# Stepwise replacements in a minibinder against the thioesterase YigI

The starting design was a 66-residue minibinder directed at YigI, a medium/long-chain acyl-CoA thioesterase. All structures and changes in binding described here were computed, and none was measured.

Target sequence: MSKVNQDLATKTQQFLDQATAEEMTIVSNLIDGLSEKRDGKYHTYLAAITQISSCFLENGDYEIKLPIQPLIMNPLNMLHGGMTATLLDTTMGSLVNRSLPTDLAAVTSEMNIHFIKPGVGEYVRCIATITHRGTHTYISEAKVYDEREKLIAMATGTFFILNKPTQLK

Starting binder sequence: DFLEALKDYDVGVQYEWDEDGRISLAHVRLHRRRPDGSLAPRPRFVHVSDPEMIARLRARYGPSFN

Predicted structure:
């Protein structure tokens, strides 16, 4: 074991020796997510550490579920508004990118968000649709719901379509 | 053969996992290649649930970067 790995193991054990139940939950979920990303379940670290799940719906819309968890709560024990915004952006952006040919990618150009209700409960889910498919610009809309199907937030997003950068070896 | 038919397409694959950690579905995006080399702009999607075909798709295309 390298010096860096040994130092990290010691630091981790010292932290865990005094960890609260909430801190233990956060650490456990982070490790599970990182292990699952290593195994290929997640494409990004953000997805892995938040343990989102995603699927295409029958109508071609895209759904991402985000477990509400201590890592992403605000001080009022509600889903952090920035995480709701991230969920909206990720859901719309994933839908657009996964609908493009391999040599194209989309980047967020603009997003308008309306925060409607606090995110509470076990999870929220975001559903995105594409409303415009242009040569240079896609427009997407998305809505976030809680587990009781209450509307939490909604957004529109504009995505600029570009060629992927040449890959360096 | 399904994989042979895909040679005429630009292909991307996204996978779904079940609660047991196994891949239960492959969502296959297809953009048809035209004779002039351009791609049809609107994708078609195919869902594949056969485990053998999923394994073959994963071997051919790996994870998608879309």
């Amino acid at each position: 074991m390298s010096k860096v790995n040994q130092d990290l193991a010691t630091k981790t054990q010292q932290f865990l020796d005094q960890a609260t139940a909430e801190e233990m939950t956060i650490v456990s979920n982070l490790i599970d997510g990182l292990s699952e990303k290593r195994d290929g379940k997640y494409h990004t670290y953000l997805a892995a550490i938040t343990q989102i799940s995603s699927c295409f719906l029958e109508n071609g819309d895209y759904e991402i579920k985000l477990p509400i968890q201590p890592l992403i709560m605000n001080p009022l024990n509600m889903l952090h508004g920035g995480m709701t915004a991230t969920l909206l952006d990720t859901t719309m952006g994933s839908l657009v990118n996964r609908s493009l040919p391999t040599d194209l990618a989309a980047v967020t150009s603009e997003m308008n968000i309306h925060f409607i209700k606090p995110g509470v409960g076990e999870y929220v889910r975001c559903i995105a649709t594409i409303t415009h498919r242009g040569t240079h610009t896609y427009i997407s809309e998305a809505k976030v719901y809680d587990e009781r199907e209450k509307l939490i937030a909604m957004a529109t997003g504009t995505f600029f379509i570009l060629n992927k950068p040449t890959q360096l070896k | 053969d399904f994989l042979e038919a895909l040679k005429d397409y630009d292909v991307g694959v996204q996978y779904e996992w079940d609660e047991d950690g196994r891949i239960s579905l492959a969502h296959v995006r297809l953009h048809r290649r035209r004779p002039d080399g351009s791609l049809a702009p609107r994708p078609r999607f195919v869902h594949v649930s056969d485990p053998e075909m999923i394994a073959r798709l994963r071997a051919r295309y790996g994870p998608s970067f879309n």

The binder laid its β-strands against two parts of the target: the strand around C55 and F56, and a helix end and loop running from R98 to T102. On the binder's first strand, D10 hydrogen-bonded to target T102, Q14 to S54, Y62 and R98, and E16 rested on C55. On its second, H27 met target F56, while R29 and H31 lay along S99 to P101. Binder loops added peripheral contacts.

## P43S

The first variant put serine in place of binder P43, a loop residue resting on target S99. For this binder, P43S was predicted to hinder binding severely. No reliable pose emerged, so contacts could not explain the loss. Proline restricts the backbone, and serine may have left the loop too flexible. The starting design was retained.

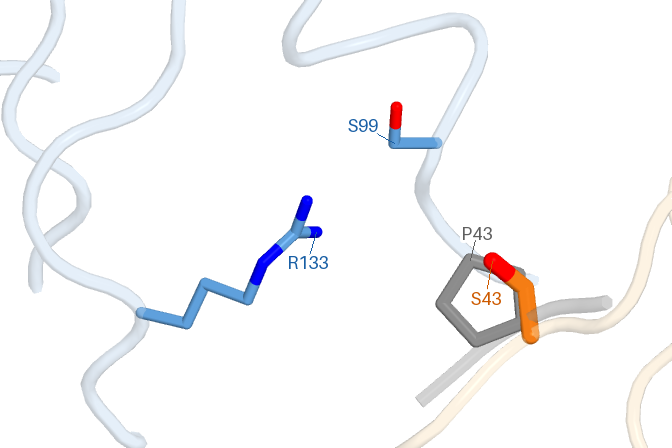
P43S near target S99 and R133, with the variant laid onto the earlier pose; in close-ups the old side chain is gray, the new one orange and target residues blue. Dashes in these pictures mark polar contacts in a single prediction; the description keeps to bonds found in a majority of the models.

## L39I

Binder L39, also in a loop, lay against target P101. Predicted affinity after L39I stood about level with that of the starting design. Isoleucine touched the same proline, suggesting that either nonpolar shape served. Leucine was kept.

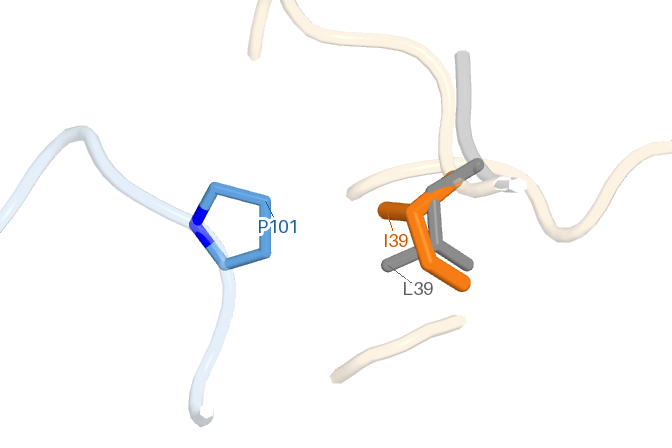
L39I beside target P101.

## E16N

Binder E16, on the first strand, contacted target C55. Our model suggested that E16N enhanced recognition of the target. Asparagine kept that contact and added a hydrogen bond to the backbone of target F56, probably because its short, neutral amide can donate as well as accept. Binder H47 also reached target E58, although W17, H31 and P43 gave up some contacts. This variant became the best design so far.

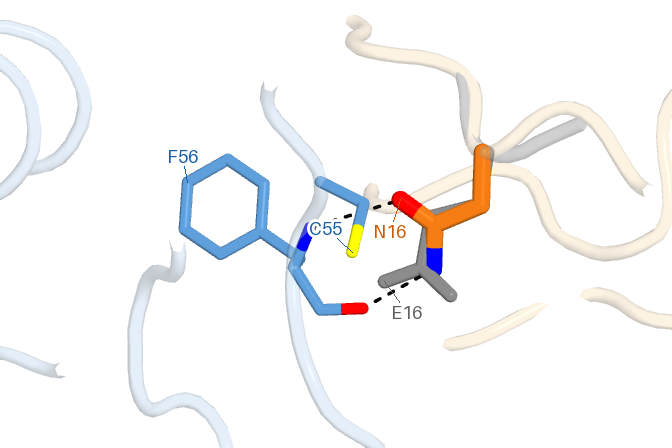
E16N beside target C55 and F56, with the old binder laid onto the new pose.

## Q14F/R42K

Binder Q14 now lay against target F56 and R98, hydrogen-bonding to the latter, while binder R42 sat near the like charge of target R133. With Q14F/R42K, predicted affinity was greatly improved. F14 packed against both F56 and R98, K42 made no persistent contact, and binder F45 moved from target S99 to N59 and G60. An aromatic ring suits a neighboring ring and the long arginine side chain, and charge repulsion may also have eased, but the two contributions could not be separated. Both replacements joined E16N in the best design so far.

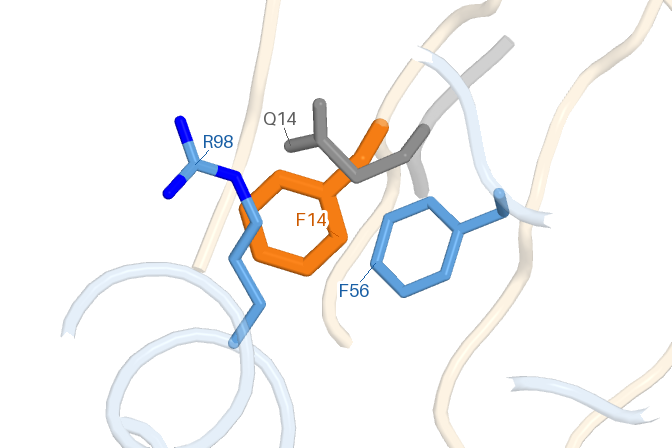
Q14F beside target F56 and R98.

## F14A

Binder F14, packed against target F56 and R98, was cut back to alanine. In this binder, the replacement was predicted to hinder binding. A14 still touched F56 but no longer reached R98, and binder F45 slipped back to target S99. The ring thus appeared useful for spanning F56 and R98, and it was retained.

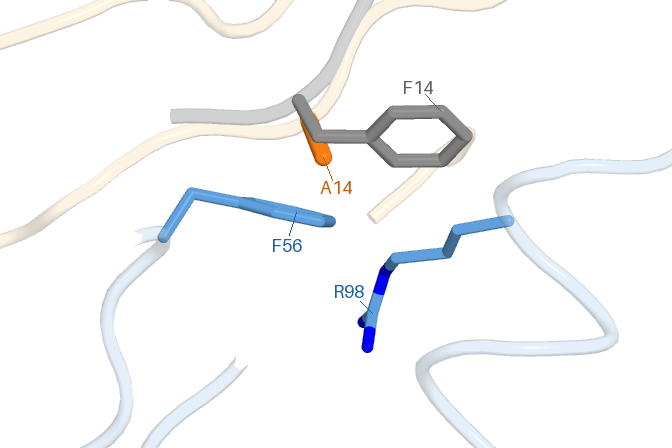
F14A beside target F56 and R98.

## D10E/F45M

Binder D10 touched target P101 and hydrogen-bonded to T102, including its backbone; binder F45, on the third strand, covered target N59 and G60. Computed affinity after D10E/F45M fell far below that of the best design so far. E10 reproduced the aspartate's contacts, whereas M45 found no stable partner. Lost packing at position 45 was a plausible cause, though the longer acid might also have carried a cost. Neither replacement was kept.

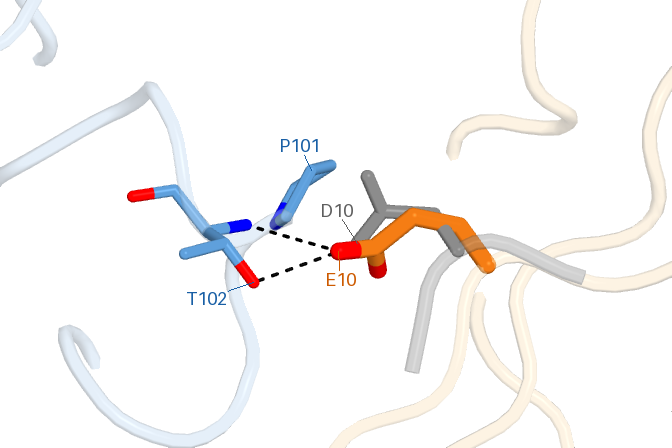
D10E beside target P101 and T102.

## H27F

Binder H27, on the second strand, rested on target F56. The model indicated that H27F strongly hindered recognition. Phenylalanine still touched F56, but binder F45 left target N59 and G60 for S99. Histidine's particular shape and polarity may have helped the neighboring residues settle, and it was retained.

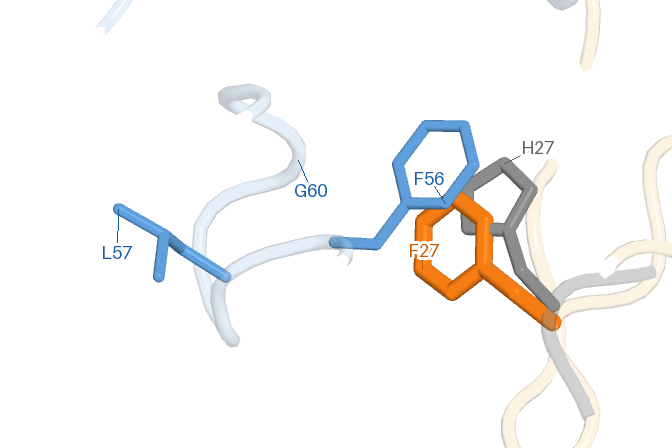
H27F near target F56, L57 and G60.

## N16D

Binder N16 touched target C55 and hydrogen-bonded to the F56 backbone. With N16D, predicted affinity was badly compromised. Aspartate kept the C55 contact but lost the hydrogen bond; binder F14 also lost target F56, and F45 lost N59 and G60. Because the two side chains are nearly the same size, the result pointed to a need for the neutral, donating amide, consistent with the earlier gain over glutamate. N16 stayed.

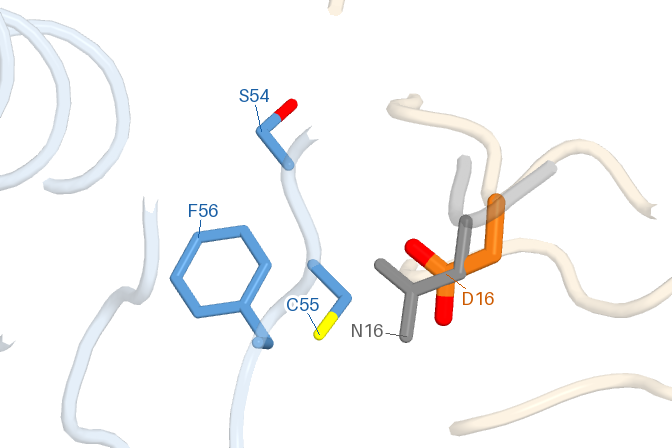
N16D near target S54, C55 and F56.

## H27S/H31F

This variant replaced binder H27, against target F56, and binder H31, against target L100 and P101. The pair was predicted to hinder binding greatly. S27 still touched F56 and F31 spread onto S99, but the pose shifted, breaking the hydrogen bond of binder N16 and separating binder H47 from target E58. Either replacement could have caused the shift, and both histidines were retained.

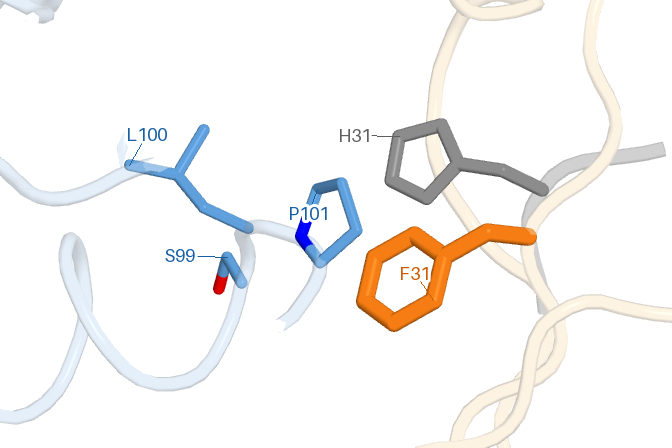
H31F beside target S99, L100 and P101.

## R29D/F45N

Binder R29 stretched along target S99, L100 and P101 and hydrogen-bonded to the L100 backbone, while binder F45 covered target N59 and G60. Expected affinity after R29D/F45N stood far below that of the best design so far. The complex could not be modelled with confidence. Both new side chains were short and polar, and presumably covered less surface, but neither could be singled out. The variant was discarded.

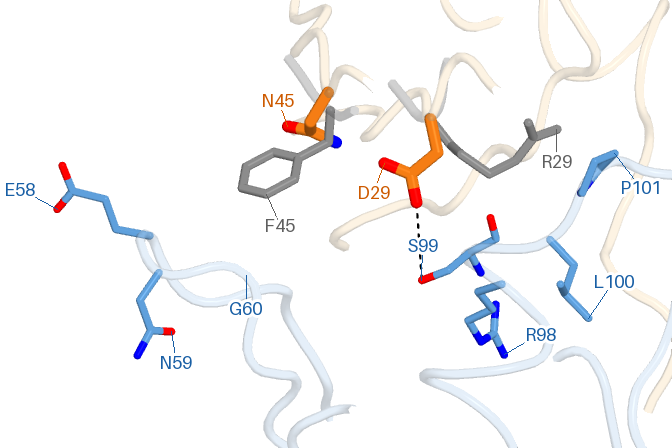
R29D/F45N near target E58 to G60 and R98 to P101.

## N16K/R29K

Lysine replaced binder N16 and R29, which hydrogen-bonded to the target backbone at F56 and L100, respectively. Our model suggested that N16K/R29K severely impaired recognition. Again there was no dependable pose. Lysine is much longer than asparagine, and it keeps arginine's charge without its flat array of donors, so either bond might have suffered. Neither replacement was carried forward.

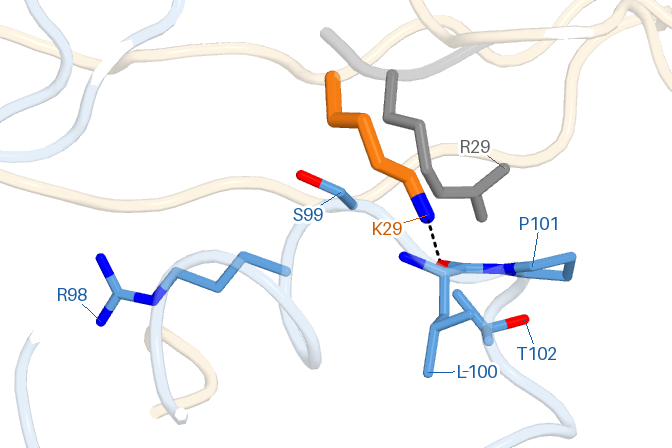
R29K near target R98 to T102.

## D10I/N66S

Binder D10 hydrogen-bonded to target T102, whereas the terminal N66 only grazed target N97, L100 to T102, and K164. With D10I/N66S, computed affinity was heavily compromised. No convincing pose was found. An isoleucine side chain cannot hydrogen-bond, making position 10 the likelier cause, although it was not tested alone. The best design so far was unchanged.

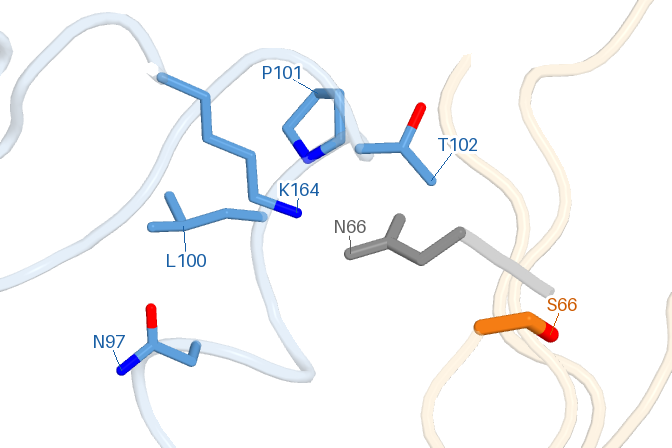
N66S near target N97, L100, P101, T102 and K164.

## L39K/F45R

Positive side chains replaced binder L39, on target P101, and binder F45, on target N59 and G60. For this binder, the pair was predicted to weaken binding sharply. K39 held no lasting contact, and binder R29 also lost P101. R45 hydrogen-bonded to target S99 but lay near the positive R133. Lost nonpolar packing and charge repulsion could both have contributed, and the variant was set aside.

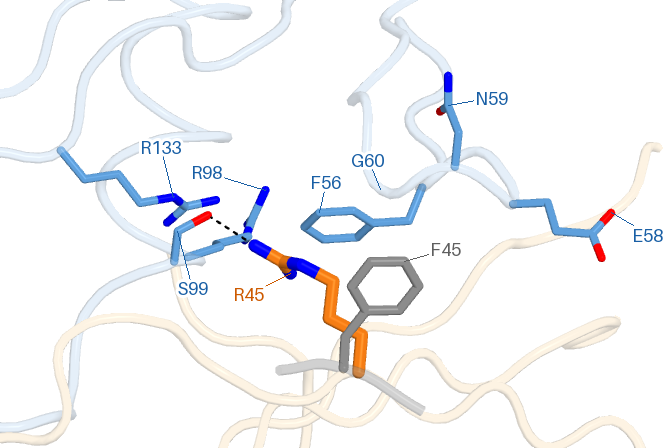
F45R near target F56, E58 to G60, R98, S99 and R133.

## H27I

Binder H27, the neighbor of target F56, was replaced by isoleucine. Modelled affinity after H27I lay far below that of the best design so far. I27 still met F56, but binder F45 lost target N59 and G60, and binder H47 lost target E58. As with phenylalanine, a nonpolar side chain seemed to unsettle the adjacent strand, so touching F56 was apparently not enough. Histidine remained.

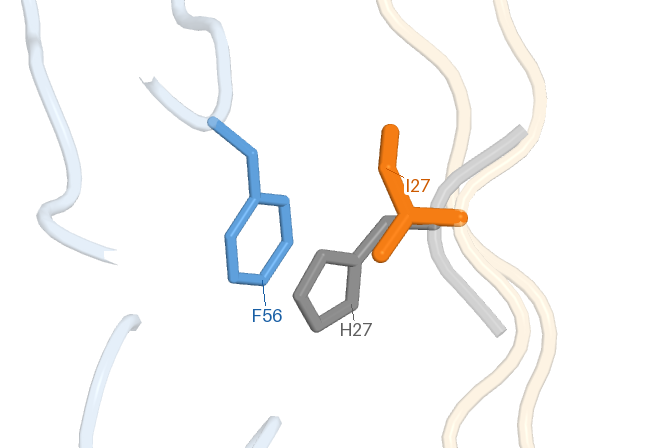
H27I beside target F56.

## F14Y/R29L

Binder F14 spanned target F56 and R98, and binder R29 ran along target S99 to P101. The model suggested that F14Y/R29L greatly hindered recognition. Y14 kept the ring's contacts, but L29 reached only S99 and made no bond to L100. Binder D10 also lost target P101 and the T102 backbone. This implicated the loss of arginine's reach and donors, without clearing tyrosine. Neither replacement was kept.

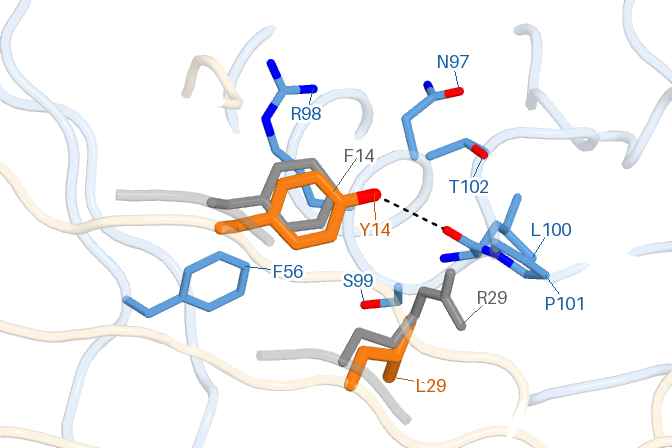
F14Y/R29L near target F56 and N97 to T102.

## F14W/F45Y

Larger aromatics replaced binder F14, on target F56 and R98, and binder F45, on target N59 and G60. With F14W/F45Y, predicted affinity was compromised. W14 retained both partners, while Y45 traded its packing for a hydrogen bond to target S99. That trade may have been unfavorable, though tryptophan's bulk could also have mattered. Both phenylalanines were retained.

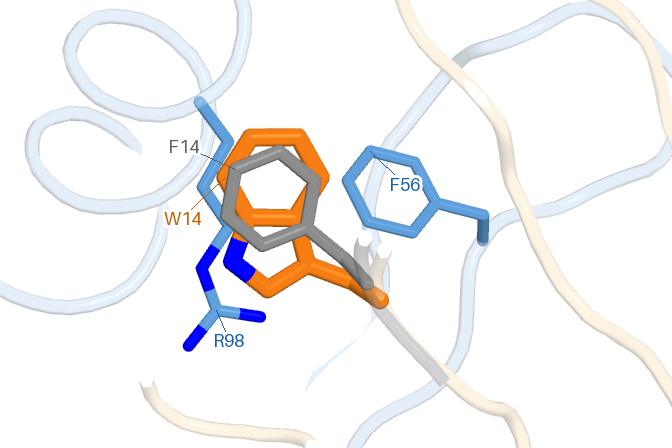
F14W beside target F56 and R98.

## The resulting design

The best design overall carried Q14F/E16N/R42K. It had a confidently modelled interface and was predicted to bind far better than the starting design.

Final binder sequence: DFLEALKDYDVGVFYNWDEDGRISLAHVRLHRRRPDGSLAPKPRFVHVSDPEMIARLRARYGPSFN

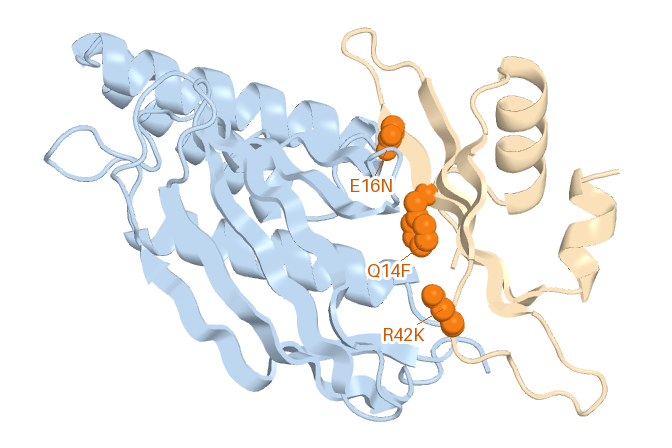
The whole final complex, with the target pale blue, the binder pale orange and side chains that differ from the start as orange spheres.

## What the predictions favor against YigI

Around target C55, F56 and R98, the predictions favor asparagine at binder position 16 to bond to the backbone, phenylalanine at 14 to span F56 and R98, and histidine at 27. These preferences have the firmest support, since each position was varied alone. They argue against an acid at 16, alanine at 14, and phenylalanine or isoleucine at 27.

Along target S99 to T102, they favor binder R29 and D10 for hydrogen bonding, with H31 alongside, although these were changed only in pairs. Leucine or isoleucine at binder position 39 can cover target P101. Phenylalanine at binder position 45, also varied only in pairs, appears suited to target N59 and G60, a contact lost in many of the poorer variants.

At the edge of the interface, the predictions favor keeping binder P43 and, more tentatively, keeping positive charge away from target R133.